# Designing a minibinder for 4-hydroxybenzoyl-CoA thioesterase

The target is the bacterial enzyme 4-hydroxybenzoyl-CoA thioesterase. Its site comprises an exposed strand, a neighbouring helix and nearby loops.

Target sequence: MSFTTDITVRFAHVDAAGIVFFPRYFEMVNQTVEEWFEAELGTSFHQLHLEGEHGVPAVRIETDFVKASRLGDRLRFALDVTSIGRSRVDLRIVVSCRGEERVRIRLVVAFVSLEPLQSCPIPDALRAAMEKFLVPQSEPS

The 67-residue starting binder: GDREKIYLLDSKIKKGLREGKKVIRAIIVVDLVNGYALVDLYISDGDPEDEEVVKVKIFNPKEILGN

The predicted pose of the binder on its target:
């Protein structure tokens, strides 16, 4: 299944022409992952960082900017899990507005300890929760 | 500080954008241990034969990636 959340484009996201400045999509993607954890995975980034001394930083992002988004657009971020490794999770995030595709993102996040900073295995409970969002690989869409 | 690093990335992109080009693709690879990211920006004016790649190294990538 997909996790979805909506983010409305605000002045903080746009350039002088009212078009989303592309790095702002990465901030919105991070927010989407945080909301996914809180809503569906049984933990928050706050709990991971403060209580467990772990984090889920991005280590690779591949993005296609299909069509510009403007101030006031209500963007839907749809998140799917495409692969779950030992410490890394591959995510697909598609950003649309009123059903029209705007951005396609392939994101790799890593489960890490913070001190020392290093990768570590995804806990079994977290892995099981993520598996609910795992989609079949359909490489040539 | 960290906003200055984001502004520097913005400045390099704006040179390409002043020529009527758009960023159509970005690939970002993060080195967590050494605290930097390598960014490949694909810039185009609509002609697939004229696609350009701008390569940038940024420090403190949390400012670009939203923490």
């Amino acid at each position: 299944m997909s996790f979805t959340t909506d983010i409305t484009v605000r002045f903080a996201h746009v350039d002088a022409a009212g078009i989303v400045f592309f790095p702002r999509y990465f901030e919105m993607v991070n927010q989407t992952v945080e909301e996914w954890f809180e809503a569906e995975l049984g933990t928050s980034f706050h709990q991971l960082h403060l209580e467990g001394e772990h984090g889920v930083p991005a280590v690779r992002i591949e993005t296609d900017f299909v069509k510009a988004s403007r101030l006031g657009d209500r963007l839907r971020f749809a998140l799917d899990v495409t692969s779950i490794g030992r410490s890394r999770v591959d995510l697909r995030i598609v950003v649309s507005c009123r059903g029209e595709e705007r951005v396609r993102i392939r994101l790799v996040v890593a489960f890490v300890s913070l001190e020392p900073l290093q990768s570590c295995p995804i806990p079994d409970a977290l892995r099981a929760a993520m598996e609910k969002f795992l989609v079949p690989q359909s490489e040539p869409s | 500080g960290d906003r200055e690093k984001i502004y520097l990335l913005d400045s390099k992109i704006k040179k390409g954008l002043r020529e009527g080009k758009k960023v159509i693709r970005a690939i970002i690879v993060v080195d967590l241990v050494n605290g930097y990211a390598l960014v490949d920006l694909y810039i185009s004016d609509g002609d697939p034969e004229d696609e350009e790649v701008v390569k940038v190294k940024i420090f403190n990538p949390k400012e670009i990636l939203g923490n």

All structures and binding effects described here are computed, and none is measured. Each mutant is made from, and compared with, the working design, meaning the best one so far. Mutations are always in the binder and carry forward only where stated.

## The first strand and flanking helices

What do E63->K, G66->Y and N67->S do at the binder's C-terminal end?

Computed binding stays about level. In the second helix, position 63 goes from grazing target E27 to grazing target N30. In the tail, G66's backbone hydrogen bond to target N30 gives way to tyrosine packing against target H49, possibly an even trade, while position 67 loses a faint contact.

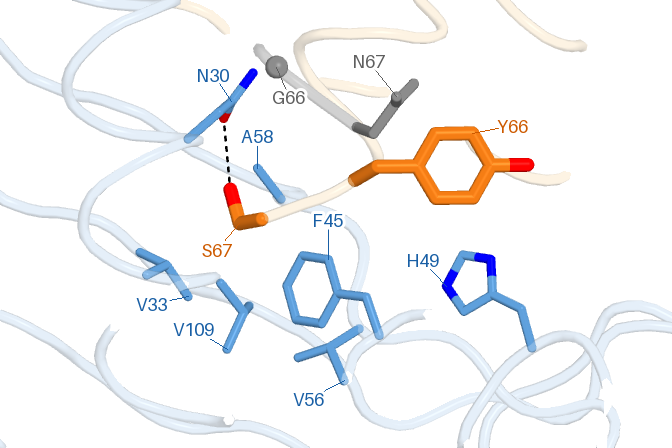
N67->S and G66->Y near target N30, F45 and H49, with old side chains gray, new ones orange and target residues blue. Here and below, any dashes link polar atoms that lie close in one sampled model; the description keeps to bonds found in a majority of the models.

How does I28->M, in the first strand, fare?

It ranks about the same. The side chain trades packing against target F26 for target I61, while the backbone hydrogen bond with that isoleucine persists. Either hydrophobic residue seems to suit this greasy patch.

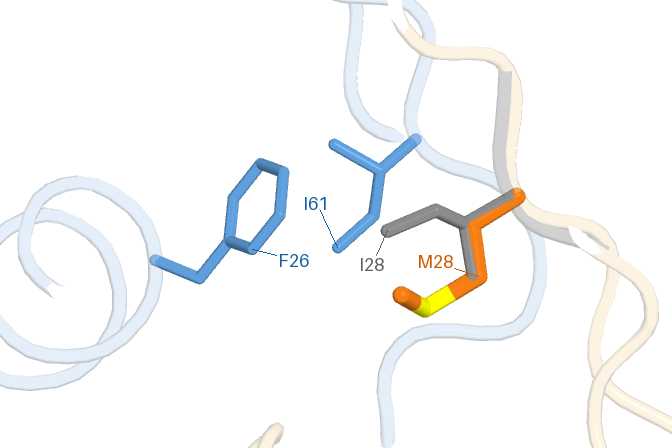
I28->M beside target F26 and I61.

What comes of combining V29->D, I64->T and G66->R?

Predicted binding hardly moves. On the strand, D29 turns packing against target R60 into a salt bridge. Near the C-terminus, T64 gives up light contacts with the target helix, and R66 loses the hydrogen bond to target N30. Gains and losses may cancel.

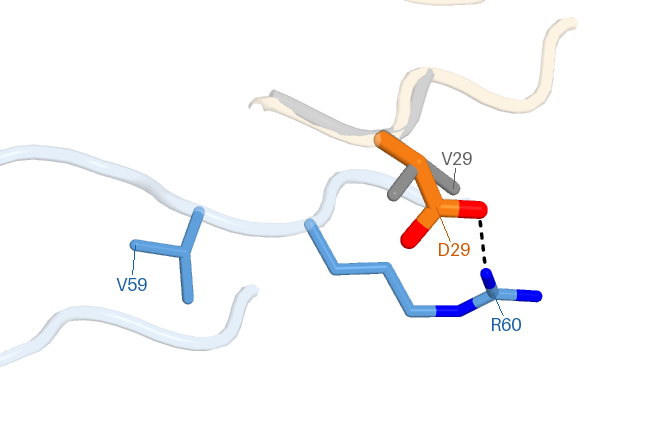
V29->D beside target V59 and R60.

What about D10->G, R25->K and V33->G?

This mutant ranks far worse. Beforehand, helix residue D10 rests against target F21, strand residue R25 forms salt bridges with target E62 and D64, and loop residue V33 skims target L117. The mutant cannot be placed reliably, so its contacts are unknown. Glycine may loosen the first helix, but no mutation is isolated.

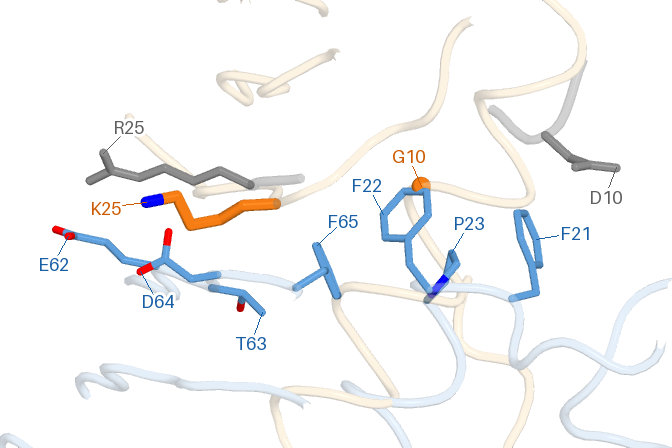
R25->K and D10->G laid onto the earlier pose, near target F21, E62 and D64.

Does I24->M, early in the first strand, make a difference?

Computed binding is essentially unchanged. Methionine keeps the backbone hydrogen bond with target F65, which needs no particular side chain, and binder I13 adds contact with target F21.

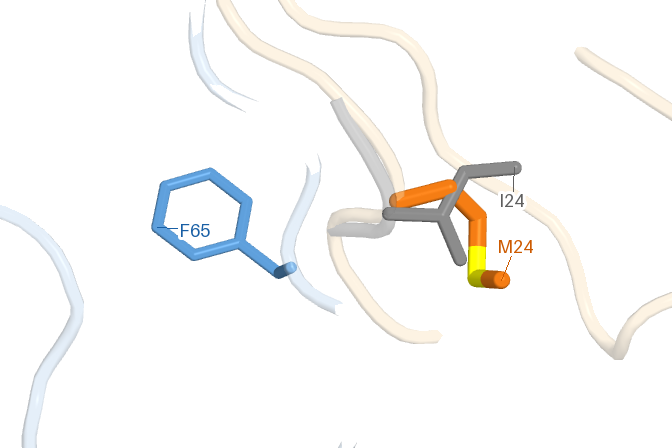
I24->M beside target F65.

How do R25->K, I28->M and E63->H do together?

They leave the ranking about where it is. K25 lacks arginine's salt bridges to target E62 and D64, M28 lies against target F26 and I61, and H63 brushes target E27 as glutamate does. Either those bridges matter little or the added packing compensates.

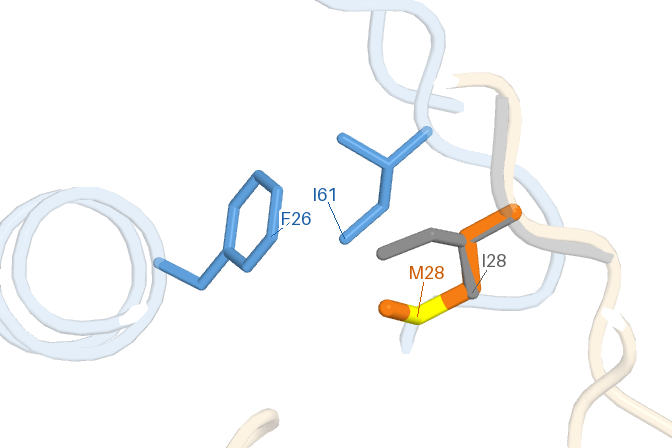
I28->M with target F26 and I61.

And if I28->M comes with I64->Y and G66->Y?

The mutant is predicted to bind about equally well. M28 again meets target F26 and I61. Y64 turns glancing contacts into packing against target P23 and F26, and its backbone bonds to target N30, which Y66 leaves for target V56 and P57. Extra aromatic contact here brings no evident benefit.

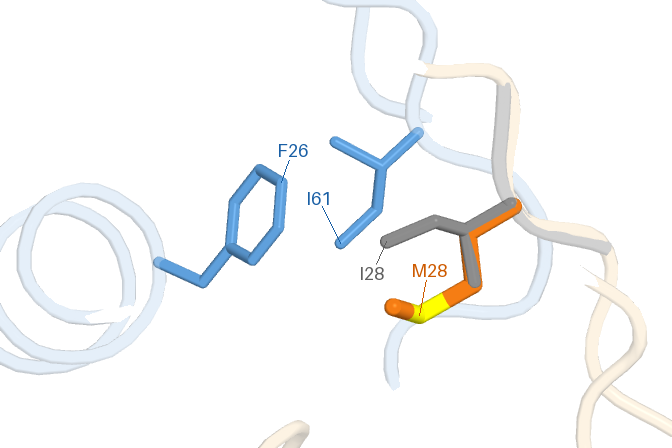
Target F26 and I61 around I28->M.

What happens with I24->Y alone?

Computed binding goes up sharply, and this becomes the working design. Position 24 swaps its backbone hydrogen bond with target F65 for packing against target D64. Binder I6, in the first helix, gains contact with target F21 and F22, while binder R25 loses its bridge to target D64. The gain may reflect how the whole binder sits more than the tyrosine's own contact.

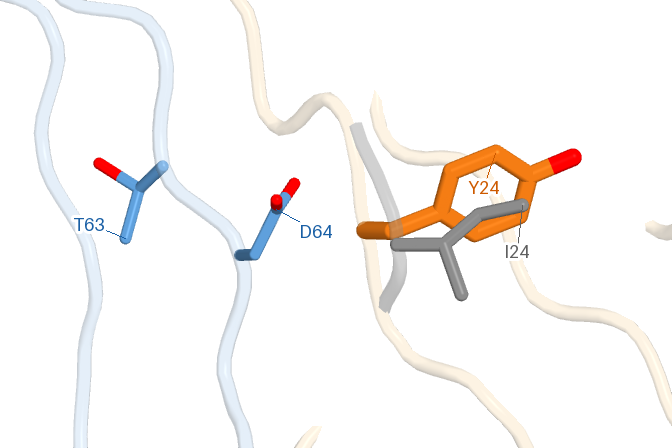
I24->Y near target T63 and D64, with the old binder laid onto the new pose.

## The helix faces and the middle of the strand

Where do the helix mutations L9->F, E63->P and L65->N lead?

They are predicted to weaken binding greatly. F9 reaches target P23 as well as F22, P63 has no lasting contact, and N65 loses leucine's packing against target I61 and its backbone bond to target N30. The binder shifts, and its I6 leaves target F21, F22 and P23. Proline may disturb the second helix, and polar asparagine probably suits an isoleucine neighbour poorly.

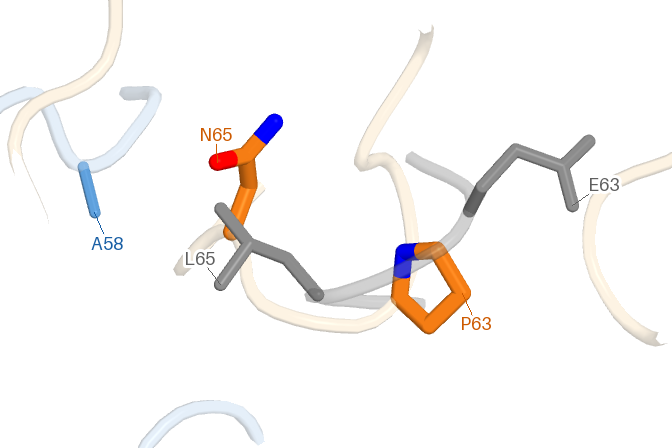
L65->N and E63->P with target A58, the old binder laid onto the new pose.

What does V29->D do by itself?

It ranks about level with the working design. Valine only skims target V59 and R60, whereas aspartate packs and forms a salt bridge with that arginine. The cost of stripping water from the charges may offset their attraction.

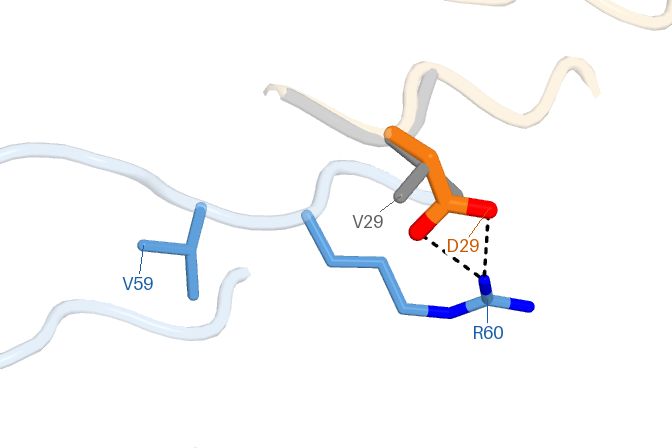
V29->D with target V59 and R60.

Does the strand mutation I27->V matter?

Computed binding holds steady. Valine keeps the packing against target E62 and also meets target R60, so isoleucine's extra carbon appears dispensable.

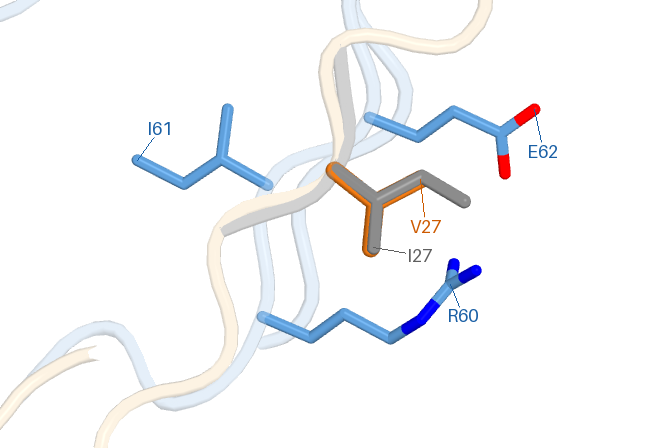
I27->V beside target R60, I61 and E62.

What follows from Y7->E, K14->G and I27->F?

The mutant is predicted to bind far worse. In the first helix, E7 loses tyrosine's packing against target F21. G14 gives up a salt bridge with target D15 and hydrogen bonds to the backbone of target I19 and V20. F27 still rests against target E62, so the helix losses seem the likelier cause, though neither is tested alone.

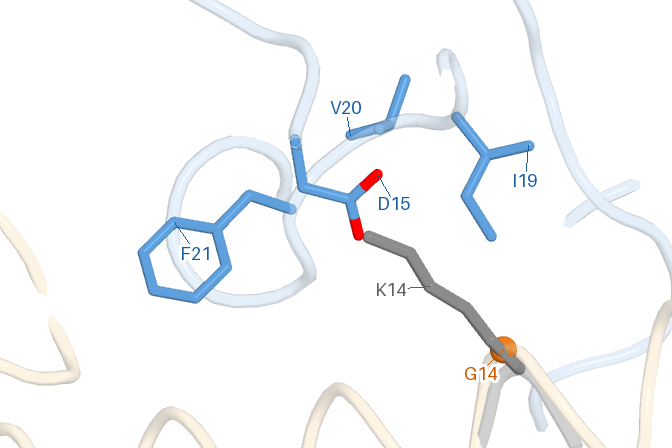
K14->G beside target D15, I19, V20 and F21.

How does E63->L, in the second helix, compare?

Predicted binding is much the same. Both side chains merely brush target P23, suggesting that no charge is needed here.

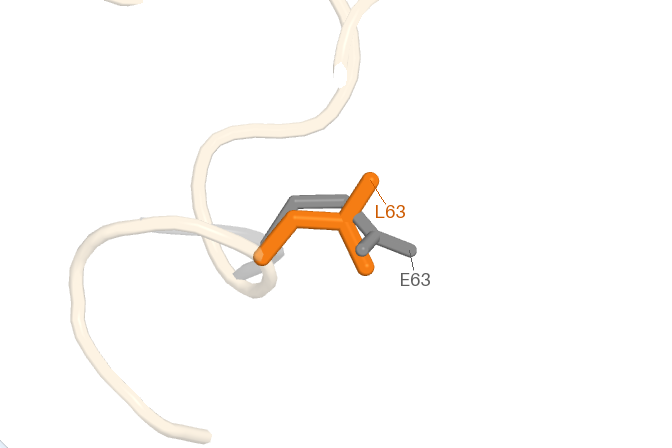
E63->L, with no target residue close enough to draw.

## The strand pairing and the aromatic patches

What is the effect of Y24->I, V29->D and F59->N?

Computed binding goes up, and all three carry into the new working design. I24 leaves target D64, regains the backbone bond with target F65 and packs against that residue. D29 forms its salt bridge with target R60, while loop position 59 has no stable target contact before or after.

The contacts do not readily explain the gain: V29->D alone is neutral, Y24->I undoes an earlier improvement, and F59->N is not tested separately.

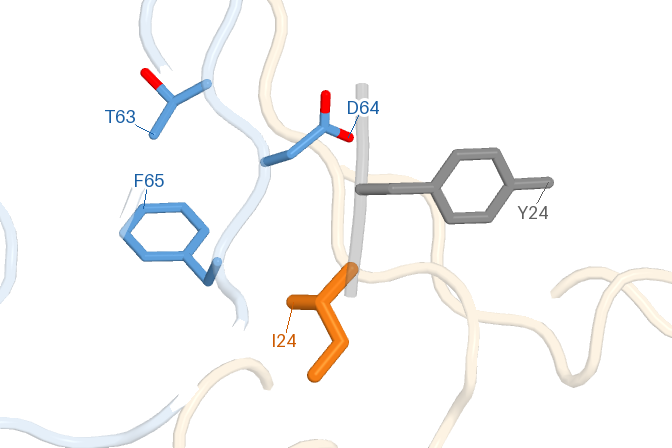
Y24->I beside target T63, D64 and F65.

How does this design respond to I6->T, L9->F and I27->M?

Computed binding goes down steeply. I6 packs against target F21, F22 and P23, but T6 only grazes target R24 and E27. Position 9 moves from target F22 to P23, and M27 stays against target E62. A smaller, polar residue and a bulkier neighbour may together unseat the first helix.

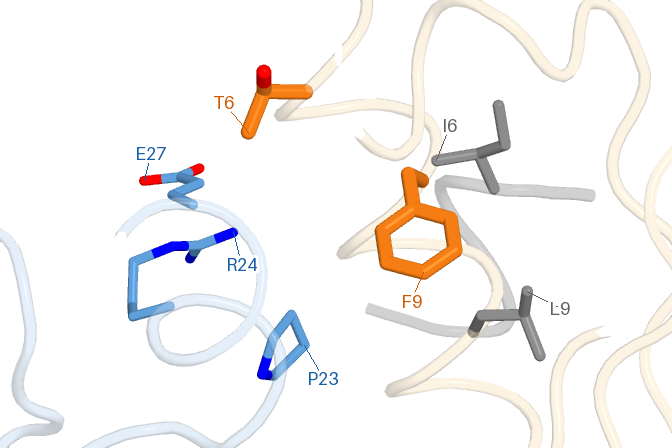
I6->T and L9->F near target P23, R24 and E27, with the old binder laid onto the new pose.

What do D10->F, I24->V and I64->M bring?

The mutant ranks worse. F10 removes a like-charge pairing with target D15 and adds contact with target P23, but loses aspartate's hydrogen bond to the backbone of target F22. V24 keeps its backbone bond to target F65 without the packing, M64 moves from target F22 to F26, and binder I6 loses its aromatic contacts. The lost hydrogen bond may help position the helix, though the causes cannot be separated.

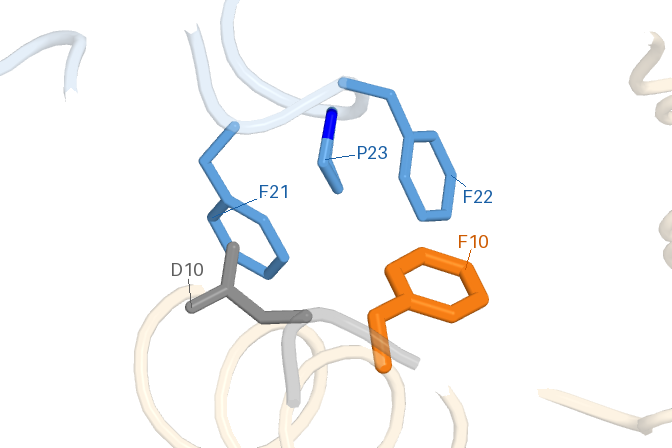
D10->F near target F21, F22 and P23, with the old binder laid onto the new pose.

What does E63->D do?

It is predicted to weaken binding greatly. Locally, only a faint touch on target P23 disappears, which does not explain the drop. Further away, binder L9 and D10 lose their hold on target F22. Since leucine is tolerated here, an indirect effect on the binder's shape seems plausible.

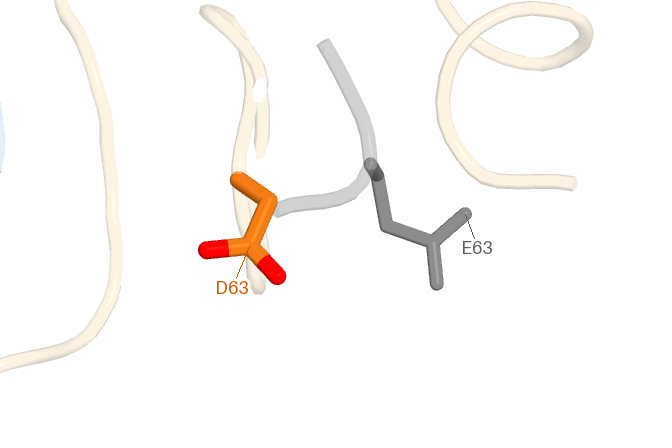
E63->D, with the old binder laid onto the new pose and no target residue near enough to draw.

How does L17->F, in the first helix, turn out?

It ranks about the same. Both residues lie against target F65, V66, K67 and A68, a surface that apparently accepts either hydrophobic shape.

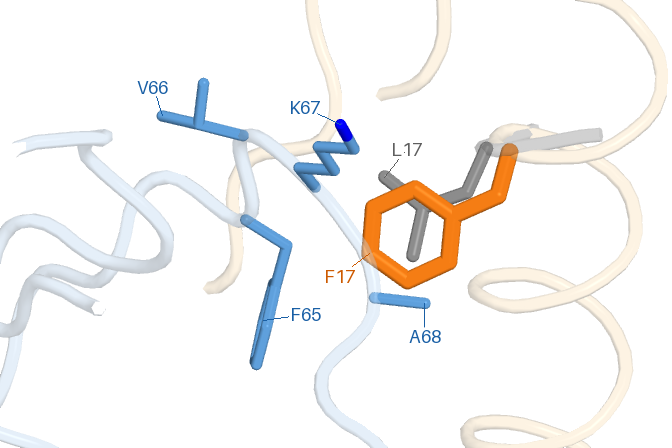
L17->F beside target F65, V66, K67 and A68.

## The whole interface

The best design comes from the Y24->I, V29->D and F59->N mutant. It ranks far better than the start and has a confidently predicted interface. With position 24 restored, it differs from the start only by V29->D and F59->N.

Its sequence: GDREKIYLLDSKIKKGLREGKKVIRAIIDVDLVNGYALVDLYISDGDPEDEEVVKVKINNPKEILGN

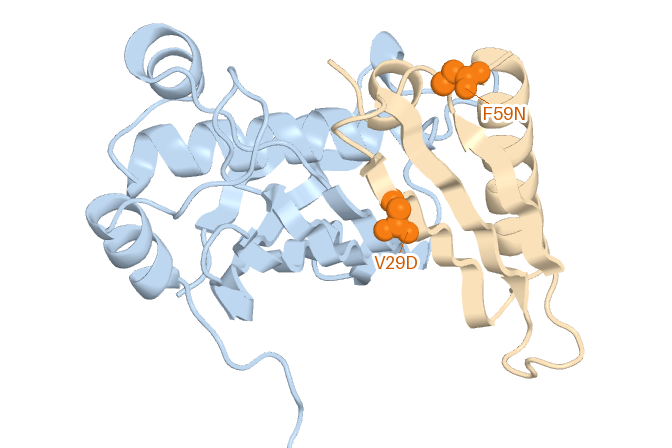
The final complex, with the target pale blue, the binder pale orange and side chains that differ from the start as orange spheres.

What does this target want from a binder?

The predictions favor a strand whose backbone, at positions 24, 26, 28 and 30, pairs with target F65, T63, I61 and V59. Hydrophobic binder residues I28, V30, L32 and L65 cover the adjoining surface. Binder R25 and D29 complement target D64 and R60, though neither salt bridge is shown to be decisive.

They also favor a first helix that sets hydrophobic I6, Y7, L9 and I13 around target F21 and F22, with leucine or phenylalanine at 17. Polar D10 and K14 on that helix bond to the target's backbone.

The predictions argue against aspartate at binder position 63. Less certainly, because the evidence comes from combined mutations, they disfavor glycine or proline in the helices, phenylalanine at 9 or 10, and polar replacements at 6, 7 or 65.